Scientist: What is the target, and where on it does the binder sit?

Colleague: It is a Holliday junction resolvase from the Rudiviridae, an enzyme that cuts four-way DNA junctions; the construct may be one domain of it. The binder is a nanobody, and both chains are numbered straight through from their first residue.

Scientist: Here are the two starting sequences.
Target: MKNFRASGKYYEYKALDFLKQNGFFALRIPVSGTGKQPLPDIIAVRENTIYPIEVKSTSKNRIVIDDFQINKLFEFCKILSFCNCKPAILVFFKKYKNVILQEVYRNERTEIYFKK
Starting nanobody: QVQLVESGGGVVQPGRSLRLSCAASGSTSDISLLGWYRQAPGKQRELVASIKTRSGRTNYADSVKGRFTISRDNSKNTMYLQMNSLKPEDTAVYYCYAESKYLSSRGEPVIEFYWGQGTQVTVSS

Structure prediction before any mutation:
Amino acid sequence: MKNFRASGKYYEYKALDFLKQNGFFALRIPVSGTGKQPLPDIIAVRENTIYPIEVKSTSKNRIVIDDFQINKLFEFCKILSFCNCKPAILVFFKKYKNVILQEVYRNERTEIYFKK
Amino acid sequence: QVQLVESGGGVVQPGRSLRLSCAASGSTSDISLLGWYRQAPGKQRELVASIKTRSGRTNYADSVKGRFTISRDNSKNTMYLQMNSLKPEDTAVYYCYAESKYLSSRGEPVIEFYWGQGTQVTVSS
């Protein structure tokens, strides 16, 4: 179990538990990484909003998400076009012991910073 | 960064009252929601009560409506939970909870989540 720290699966499960503890209904999508289909790591719901979420972790104060990963979230939201669907990234900033959820408005390579 | 510290927990008999306090410190200007969660042994953490800082709108779990009241004192950055008519089922660790909302440099919403360390409430019969 402890040996999956670099694995997306470890942080995906950690994110699932985190989101549930913070008032989201959340499901992990186990095959999202195998992917020809635009599946997010997690789908979460709170306050009439659906969040397709990519989960990331970093030991730095910033992280880059490439455009392929962002595009999957936007493509997923197209299926839910009559719903309030908001692509988002959940980032574990390990060194600062902080987790943030940030919406993404543009379907492009995205850089996310921990607020100093 | 926001730090949350709870106080006021203890052991009481059923039917009695307790008042929990949560002191918030640090970067408190972005706090958009304050609340209380509780967790009994072997159970998942559940929302008890919350209050939106801008509107003052409150929300309560059905199991505590009419018995518990959430309030805040902005001058002291302190939130309270008044717990009346306590039942054995209210036994749990109670956690102060906060969300901070701000905009990224690109104007995109960011949410940060904060938890206190918890205070034990035991209602023994």
């Amino acid at each position: 179990m402890k040996n999956f720290r670099a694995s997306g699966k470890y942080y995906e499960y950690k994110a699932l538990d985190f989101l549930k503890q913070n008032g989201f209904f959340a499901l992990r999508i186990p095959v999202s990484g195998t992917g020809k289909q635009p599946l997010p790591d997690i789908i979460a719901v709170r306050e009439n909003t659906i969040y397709p979420i990519e989960v990331k972790s970093t030991s730095k104060n910033r992280i880059v998400i490439d455009d392929f990963q962002i595009n999957k979230l936007f493509e997923f939201c197209k299926i839910l076009s009559f719903c309030n669907c908001k692509p988002a990234i959940l980032v574990f900033f390990k060194k600062y012991k902080n987790v943030i959820l940030q919406e993404v408005y543009r379907n492009e390579r995205t850089e996310i910073y921990f607020k100093k | 960064q926001v730090q949350l510290v709870e106080s006021g927990g203890g052991v009481v008999q059923p039917g009695r009252s307790l008042r929990l306090s949560c002191a918030a410190s640090g970067s408190t200007s972005d706090i958009s929601l304050l609340g209380w969660y509780r967790q009994a042994p072997g159970k998942q953490r559940e929302l008890v009560a919350s209050i939106k800082t801008r509107s003052g709108r409150t929300n309560y779990a059905d199991s505590v409506k009419g018995r518990f009241t959430i309030s805040r004192d902005n001058s002291k950055n302190t939130m309270y939970l008044q717990m009346n008519s306590l039942k054995p089922e209210d036994t749990a660790v109670y956690y102060c909870y906060a969300e901070s909302k701000y905009l990224s440099s690109r104007g995109e919403p960011v949410i940060e989540f904060y938890w206190g360390q918890g205070t034990q409430v035991t209602v023994s019969s």

Colleague: The site combines a helix face (Asp17, Phe18, Gln21, Asn22), a strand from Asn98 to Glu103, and nearby loops carrying Glu47, Tyr105, Arg106, Glu108 and Lys115. The nanobody's CDR3 does most of the touching. Its Val110, Ile111 and Phe113 lie along the strand, and Phe113 also reaches the helix. Structures and rankings alike are computed, and no experiment stands behind them.

Scientist: The first design is Y114F, late in CDR3. The binder's Tyr114 only grazes target Asn98. What does losing the hydroxyl do?

Colleague: Y114F is superior by the score, so it becomes the incumbent. Phe114 still only grazes Asn98. The gains lie elsewhere: binder Lys52 forms a salt bridge with target Glu47, and binder Glu112 hydrogen-bonds to Asn98. Those may account for the improvement, though the contacts don't show how this substitution brings them about.

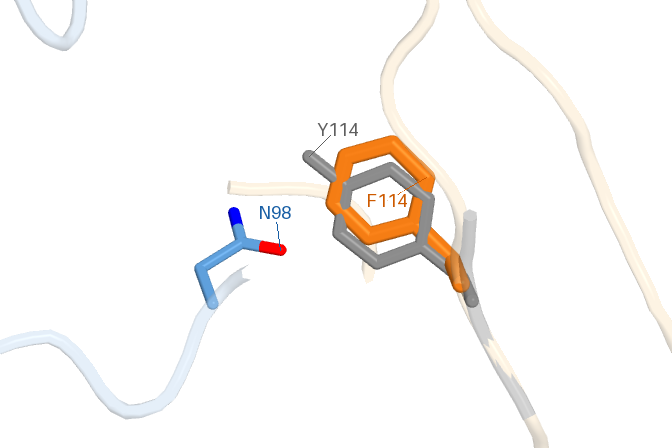
Close-up of Y114F near target Asn98, with the old side chain gray, the new one orange and the target blue. Throughout, dashed lines are the polar contacts of just the one model drawn; some don't hold up in repeat predictions, and the text doesn't count them.

Scientist: Next is E108N. Binder Glu108, in CDR3, hydrogen-bonds to target Gln102 and to the backbone of target Tyr105, and rests against Tyr105's ring. Does a shorter, neutral side chain serve?

Colleague: By the score it is inferior, and the incumbent stays. Asn108 keeps the bond to Tyr105's backbone but only lies against Gln102, without the hydrogen bond. Binder Gln1 also loses its hydrogen bond to Asn98. Probably the shorter side chain cannot serve both partners at once.

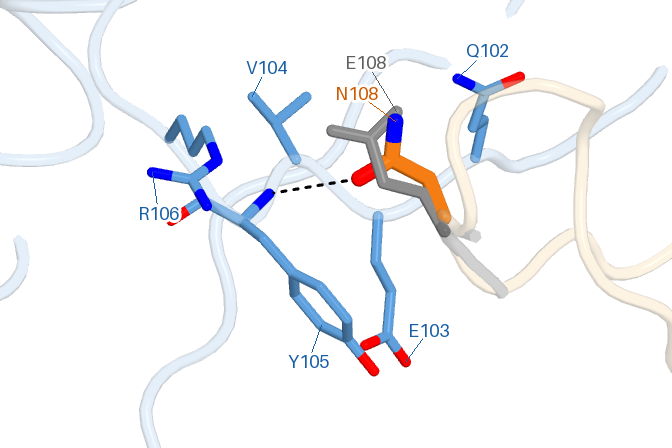
Close-up of E108N with target residues Gln102, Glu103, Val104, Tyr105 and Arg106.

Scientist: Then Y102V/E112G, both in CDR3. Tyr102 lightly touches target Ile100 and Lys115, while Glu112 hydrogen-bonds to Asn98 and covers Ile100.

Colleague: This design is far inferior by the score, and the incumbent holds. The prediction no longer places the binder reliably, so there are no new contacts to read. Glycine has no side chain to replace what Glu112 offers, which is a likely part of the problem, but the pair can't be separated.

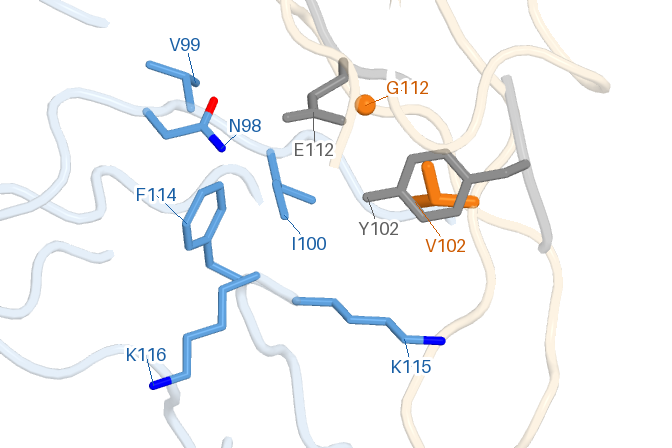
Close-up of Y102V/E112G with target residues Asn98, Val99, Ile100, Phe114, Lys115 and Lys116.

Scientist: What about Y102R/S104A? Tyr102 is the same light contact with Ile100 and Lys115, and Ser104 just brushes Gln102.

Colleague: Inferior by the score, so nothing is carried forward. Arg102 keeps a faint touch on Lys115, and Ala104 still brushes Gln102. Nearby, binder Glu108 loses both of its hydrogen bonds, and Gln1 loses its bond to Asn98. A positive side chain beside Lys115 is plausibly unwelcome, though Ala104 may share the blame.

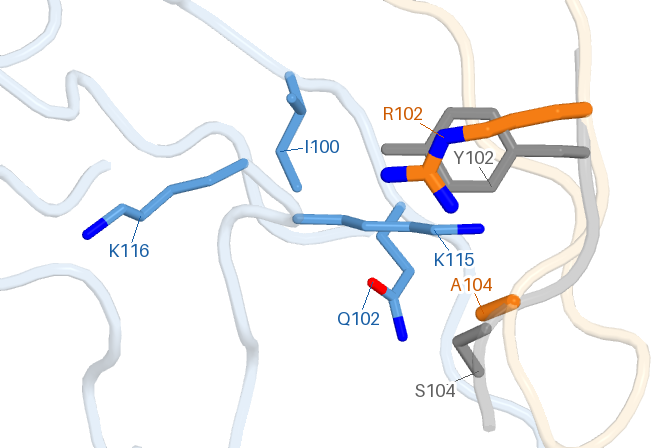
Close-up of Y102R/S104A with target residues Ile100, Gln102, Lys115 and Lys116.

Scientist: S104F tests that second position alone, swapping the small serine that brushes Gln102 for a large aromatic ring.

Colleague: By the score, S104F is far inferior to the incumbent, which stays. Yet Phe104 gains contact, lying against target Tyr113 and Lys115. The listed contacts don't explain so large a drop; the ring may simply be too bulky for the spot.

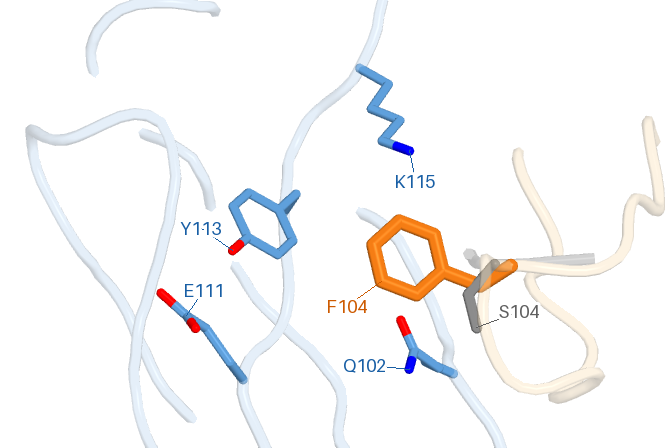
Close-up of S104F with target residues Gln102, Glu111, Tyr113 and Lys115.

Scientist: Now E108G/P109K. Glu108 makes its two hydrogen bonds and leans on Tyr105; Pro109 pairs backbone to backbone with target Glu103 and covers Glu103 and Tyr105.

Colleague: The design is inferior by the score, leaving the incumbent in place. Lys109 keeps the backbone pairing and adds a salt bridge to Glu103, but sits near target Lys86, a like charge. Gly108 has only slight contact and neither hydrogen bond. The new salt bridge apparently doesn't make up for the losses, though the two substitutions aren't tested apart.

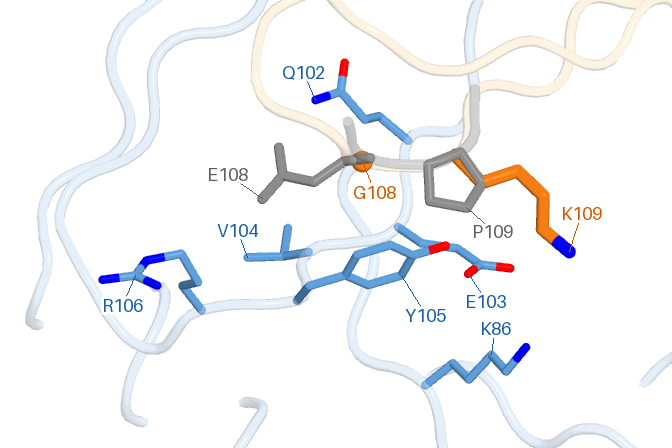
Close-up of E108G/P109K with target residues Lys86, Gln102, Glu103, Val104, Tyr105 and Arg106.

Scientist: E108V puts a greasy side chain at 108 instead, in place of the glutamate that bonds to Gln102 and Tyr105's backbone.

Colleague: It, too, is inferior by the score, and the incumbent remains. Val108 rests against Gln102, Glu103 and Tyr105, so it has plenty of contact but no hydrogen bonds. That suggests surface coverage alone is not enough here: a polar partner is being left unsatisfied.

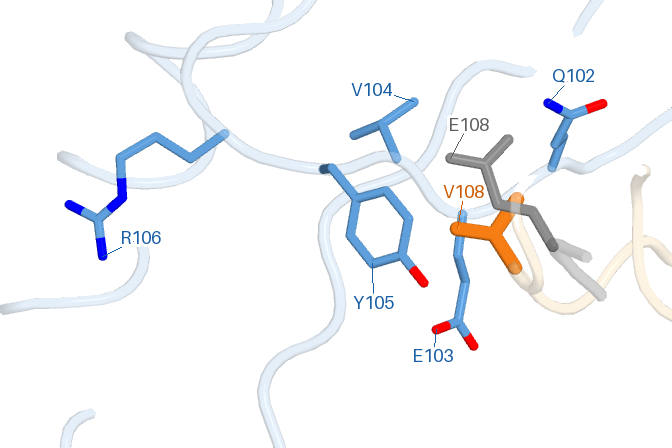
Close-up of E108V with target residues Gln102, Glu103, Val104, Tyr105 and Arg106.

Scientist: Y97G/G107S changes both ends of CDR3. Tyr97 hydrogen-bonds to target Asn22 and lies against it; Gly107 only grazes Tyr105.

Colleague: This one is superior by the score and becomes the incumbent, with Y114F retained. Gly97 has no lasting contact with the target, and Ser107 still just grazes Tyr105. Elsewhere, binder Gln44 hydrogen-bonds to Asp17, Arg45 covers Gln21, and Phe113 gains a backbone pairing with Val99, while Gln1 loses its bond to Asn98. Perhaps removing the bulky tyrosine lets its neighbors settle closer, but this design alone can't say which substitution matters.

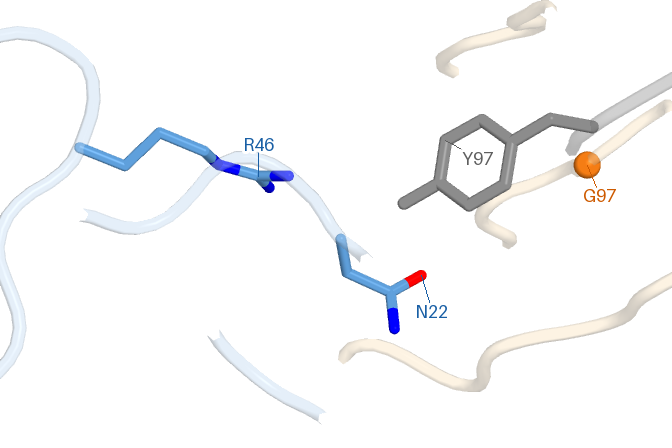
Close-up of Y97G with target residues Asn22 and Arg46.

Scientist: V110L/F113N comes next. Val110 sits on Ile100 and Gln102. Phe113 reaches Phe18, Asn22, Phe24, Val99 and Leu101, and pairs with Val99 through its backbone.

Colleague: Far inferior by the score; the incumbent stands. The predicted placement falls apart, so no new contacts can be trusted. Asparagine is a poor replacement for an aromatic ring among greasy neighbors, which is the likelier cause, but V110L is not cleared.

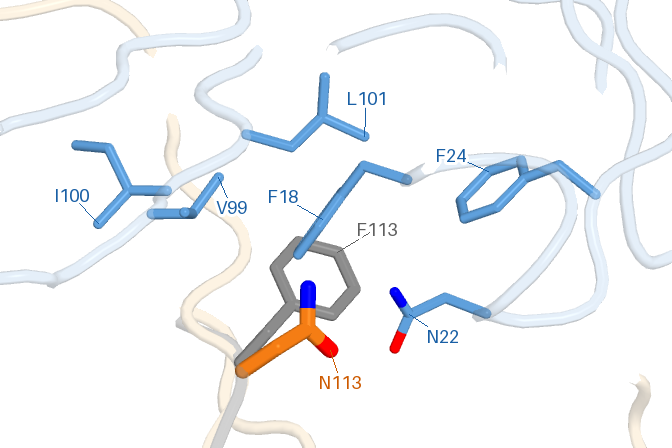
Close-up of F113N, laid onto the earlier design's pose, with target residues Phe18, Asn22, Phe24, Val99, Ile100 and Leu101.

Scientist: F113S takes position 113 by itself, exchanging that same phenylalanine for a small polar serine.

Colleague: The score again makes it far inferior, and the incumbent is kept. Here too the binder has no dependable placement. With only one substitution, the loss belongs to position 113: serine presumably can't fill the space or match the greasy surroundings.

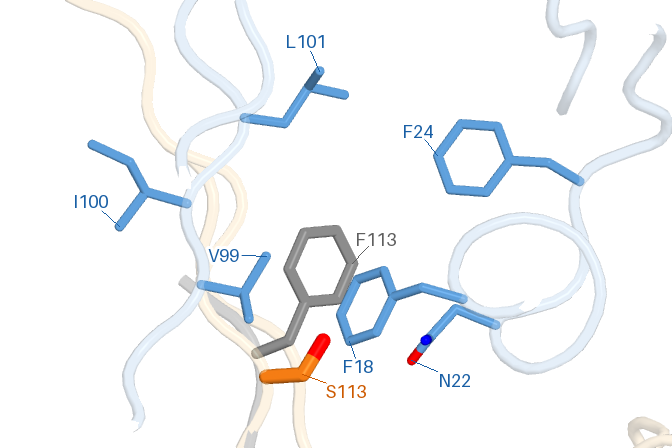
Close-up of F113S, laid onto the earlier design's pose, with target residues Phe18, Asn22, Phe24, Val99, Ile100 and Leu101.

Scientist: S107G returns position 107 to glycine and leaves Gly97 alone. Ser107 only grazes Tyr105.

Colleague: It is neither superior nor inferior by the score, about level, so the incumbent stays as it was. Gly107 grazes Tyr105 just as the serine does. Serine therefore seems to add little, and the earlier gain from Y97G/G107S most likely rests on Y97G.

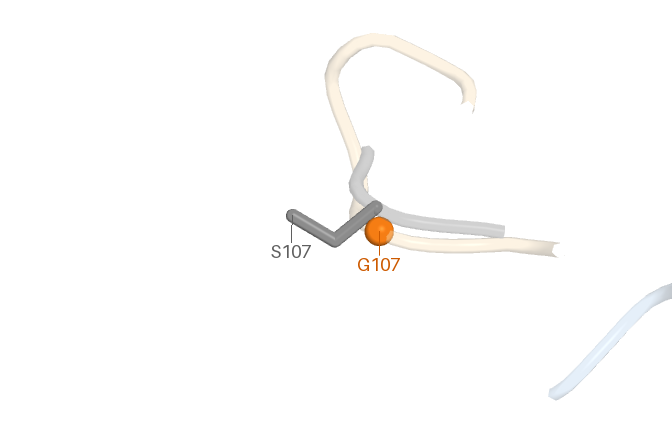
Close-up of S107G, with no target residue close enough to be drawn.

Scientist: K52G/V110P touches two regions. Lys52, in CDR2, holds a salt bridge with Glu47, and Val110 covers Ile100 and Gln102.

Colleague: By the score the design is far inferior, so the incumbent is unchanged. Gly52 has no steady contact, and Pro110 keeps Gln102 but not Ile100. Next door, Pro109 loses its backbone pairing with Glu103, and Glu108's side chain loses its hydrogen bonds. Proline's rigidity may disturb this stretch, while the missing Lys52 charge may also cost something.

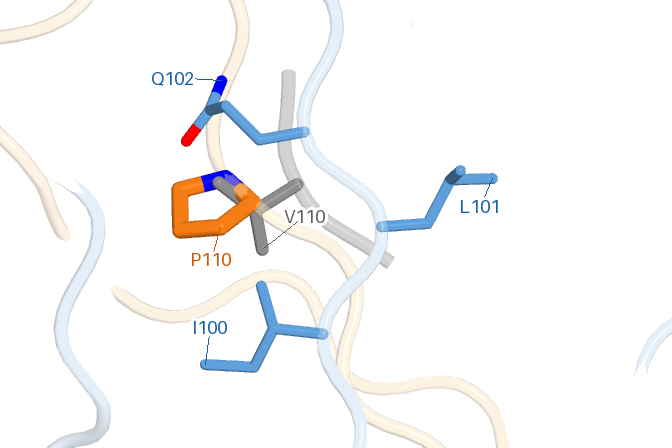
Close-up of V110P with target residues Ile100, Leu101 and Gln102.

Scientist: R106I/E108F replaces two charged CDR3 residues. Binder Arg106 has a salt bridge with target Glu108, despite lying near target Arg106. Binder Glu108 has its usual two hydrogen bonds.

Colleague: Far inferior, by the score, and not carried forward. Ile106 merely skims target Glu111. Phe108 spreads over Gln102, Val104, Tyr105 and Thr110 but forms no hydrogen bond. Greasy contact seems a poor exchange for the lost charge and polar bonds, though the shares of blame are unknown.

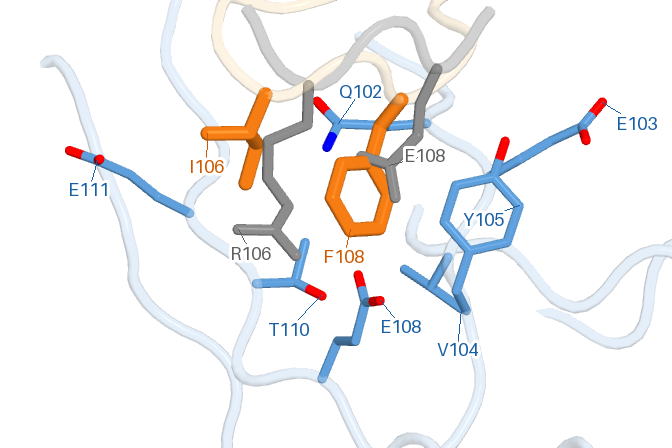
Close-up of R106I/E108F with target residues Gln102, Glu103, Val104, Tyr105, Glu108, Thr110 and Glu111.

Scientist: In Y102F/S107T, Tyr102 lies against Lys115, and Ser107 only grazes Tyr105. The first substitution removes just a hydroxyl.

Colleague: The pair is inferior by the score, and the incumbent remains. Phe102 no longer holds a steady contact, Thr107 grazes Tyr105 as before, and binder Glu112 gains contact with Asn98. The tyrosine hydroxyl may help near Lys115, but threonine's part is not isolated.

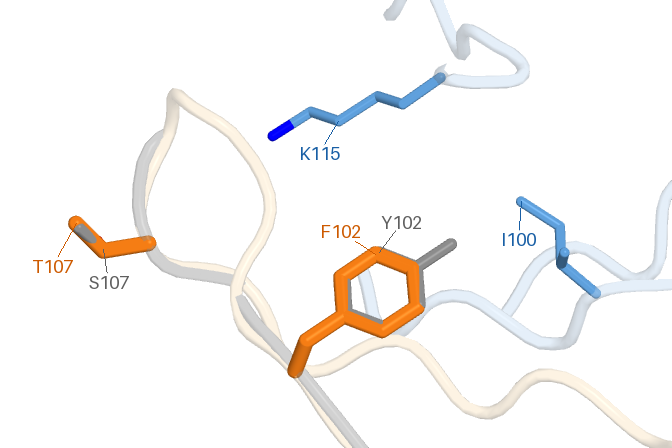
Close-up of Y102F/S107T with target residues Ile100 and Lys115.

Scientist: Y102F/F113D repeats the first of those and puts a negative charge at 113, where the phenylalanine meets Phe18, Phe24 and Leu101.

Colleague: The score puts it far below the incumbent, plainly inferior, and nothing changes. The prediction finds no reliable placement. A charged side chain among greasy residues is the probable main fault, in keeping with asparagine and serine there, although Y102F is present too.

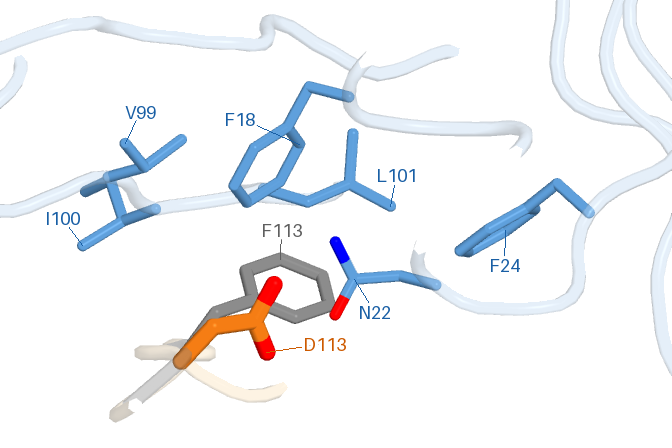
Close-up of F113D, laid onto the earlier design's pose, with target residues Phe18, Asn22, Phe24, Val99, Ile100 and Leu101.

Scientist: D30N/E108Q neutralizes two acids. Asp30, in CDR1, has a salt bridge with Lys115; Glu108 bonds to Gln102 and to Tyr105's backbone.

Colleague: Inferior by the score, so both acids stay in the incumbent. Asn30 loses steady contact. Gln108 keeps the bond to Tyr105's backbone and lies against Glu103 and Tyr105, but drops the one to Gln102. Removing the negative charges probably weakens the predicted interface, with the split between them unresolved.

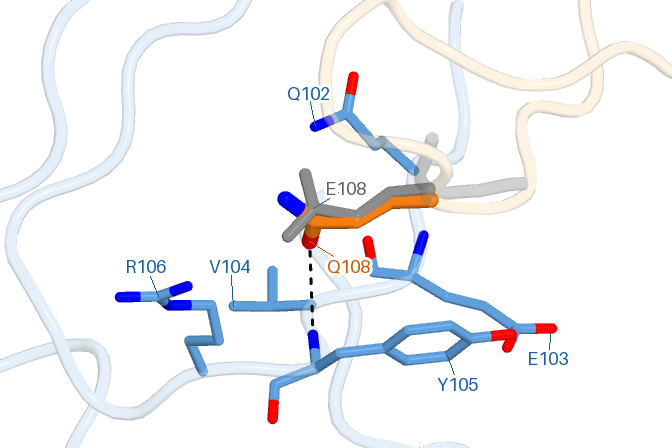
Close-up of E108Q with target residues Gln102, Glu103, Val104, Tyr105 and Arg106.

Scientist: For E99Y/S107P, Glu99 has a salt bridge with target Arg46, and Ser107 has its slight touch on Tyr105.

Colleague: This design is far inferior by the score, and the incumbent is kept. No trustworthy placement emerges. Tyrosine can't supply the negative charge that answers Arg46, and proline may stiffen the loop; either could be responsible.

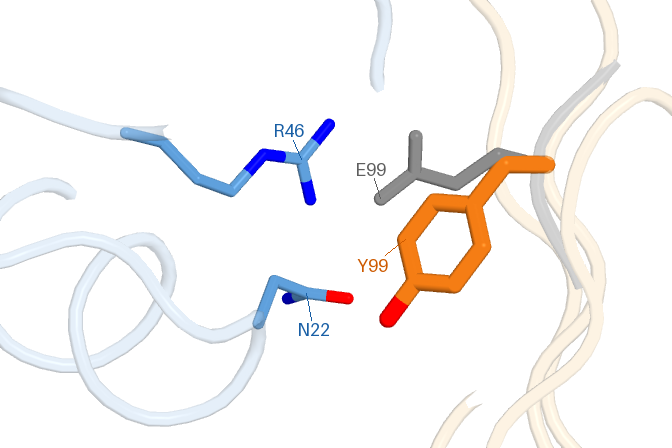
Close-up of E99Y, laid onto the earlier design's pose, with target residues Asn22 and Arg46.

Scientist: And D30Y/I111V? Asp30 holds Lys115, while Ile111 pairs with Leu101 through its backbone and rests against it.

Colleague: It proves inferior by the score, so the incumbent stands. Tyr30 has no steady contact. Val111 keeps the backbone pairing but loses the side-chain contact with Leu101. The missing charge opposite Lys115 and the smaller side chain are both plausible causes.

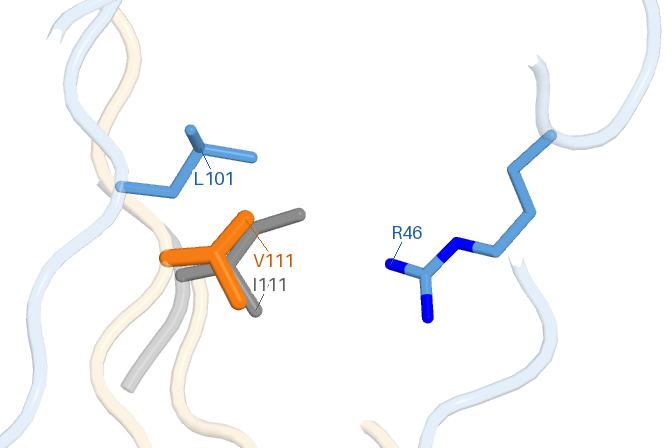
Close-up of I111V with target residues Arg46 and Leu101.

Scientist: So which design is best overall?

Colleague: The one carrying Y97G/G107S/Y114F, superior to the start by the score. Its predicted interface is held with moderate confidence, and whether it binds is unknown.
Best design: QVQLVESGGGVVQPGRSLRLSCAASGSTSDISLLGWYRQAPGKQRELVASIKTRSGRTNYADSVKGRFTISRDNSKNTMYLQMNSLKPEDTAVYYCGAESKYLSSRSEPVIEFFWGQGTQVTVSS

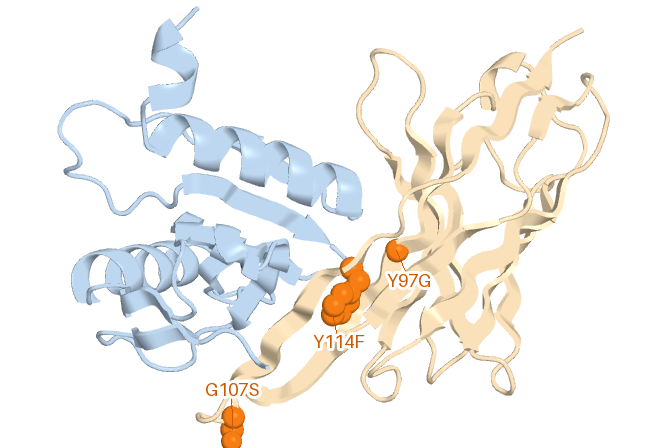
The whole final complex, target pale blue and binder pale orange, with the side chains that differ from the start as orange spheres.

Scientist: What does this target want from a binder?

Colleague: The predictions favor a large aromatic at 113, set among Phe18, Phe24 and Leu101; asparagine, serine and aspartate all do badly there, and serine does so alone. They favor glutamate at 108. Asparagine and valine are each worse alone, and every replacement tried loses the hydrogen bond to Gln102.

Scientist: And the rest of the binder?

Colleague: Opposite charges look useful: Asp30 toward Lys115, Lys52 toward Glu47, Glu99 toward Arg46, and Arg106 toward target Glu108. Each was changed only alongside another residue, so that advice is tentative. So is keeping Tyr102, Val110, Ile111 and Glu112. Position 104 should stay small, since phenylalanine alone is far worse. Glycine at 97 seems favorable, 107 accepts glycine or serine equally, and phenylalanine suits 114. What to avoid is polar or charged residues at 113, greasy ones at 108, and bulk at 104.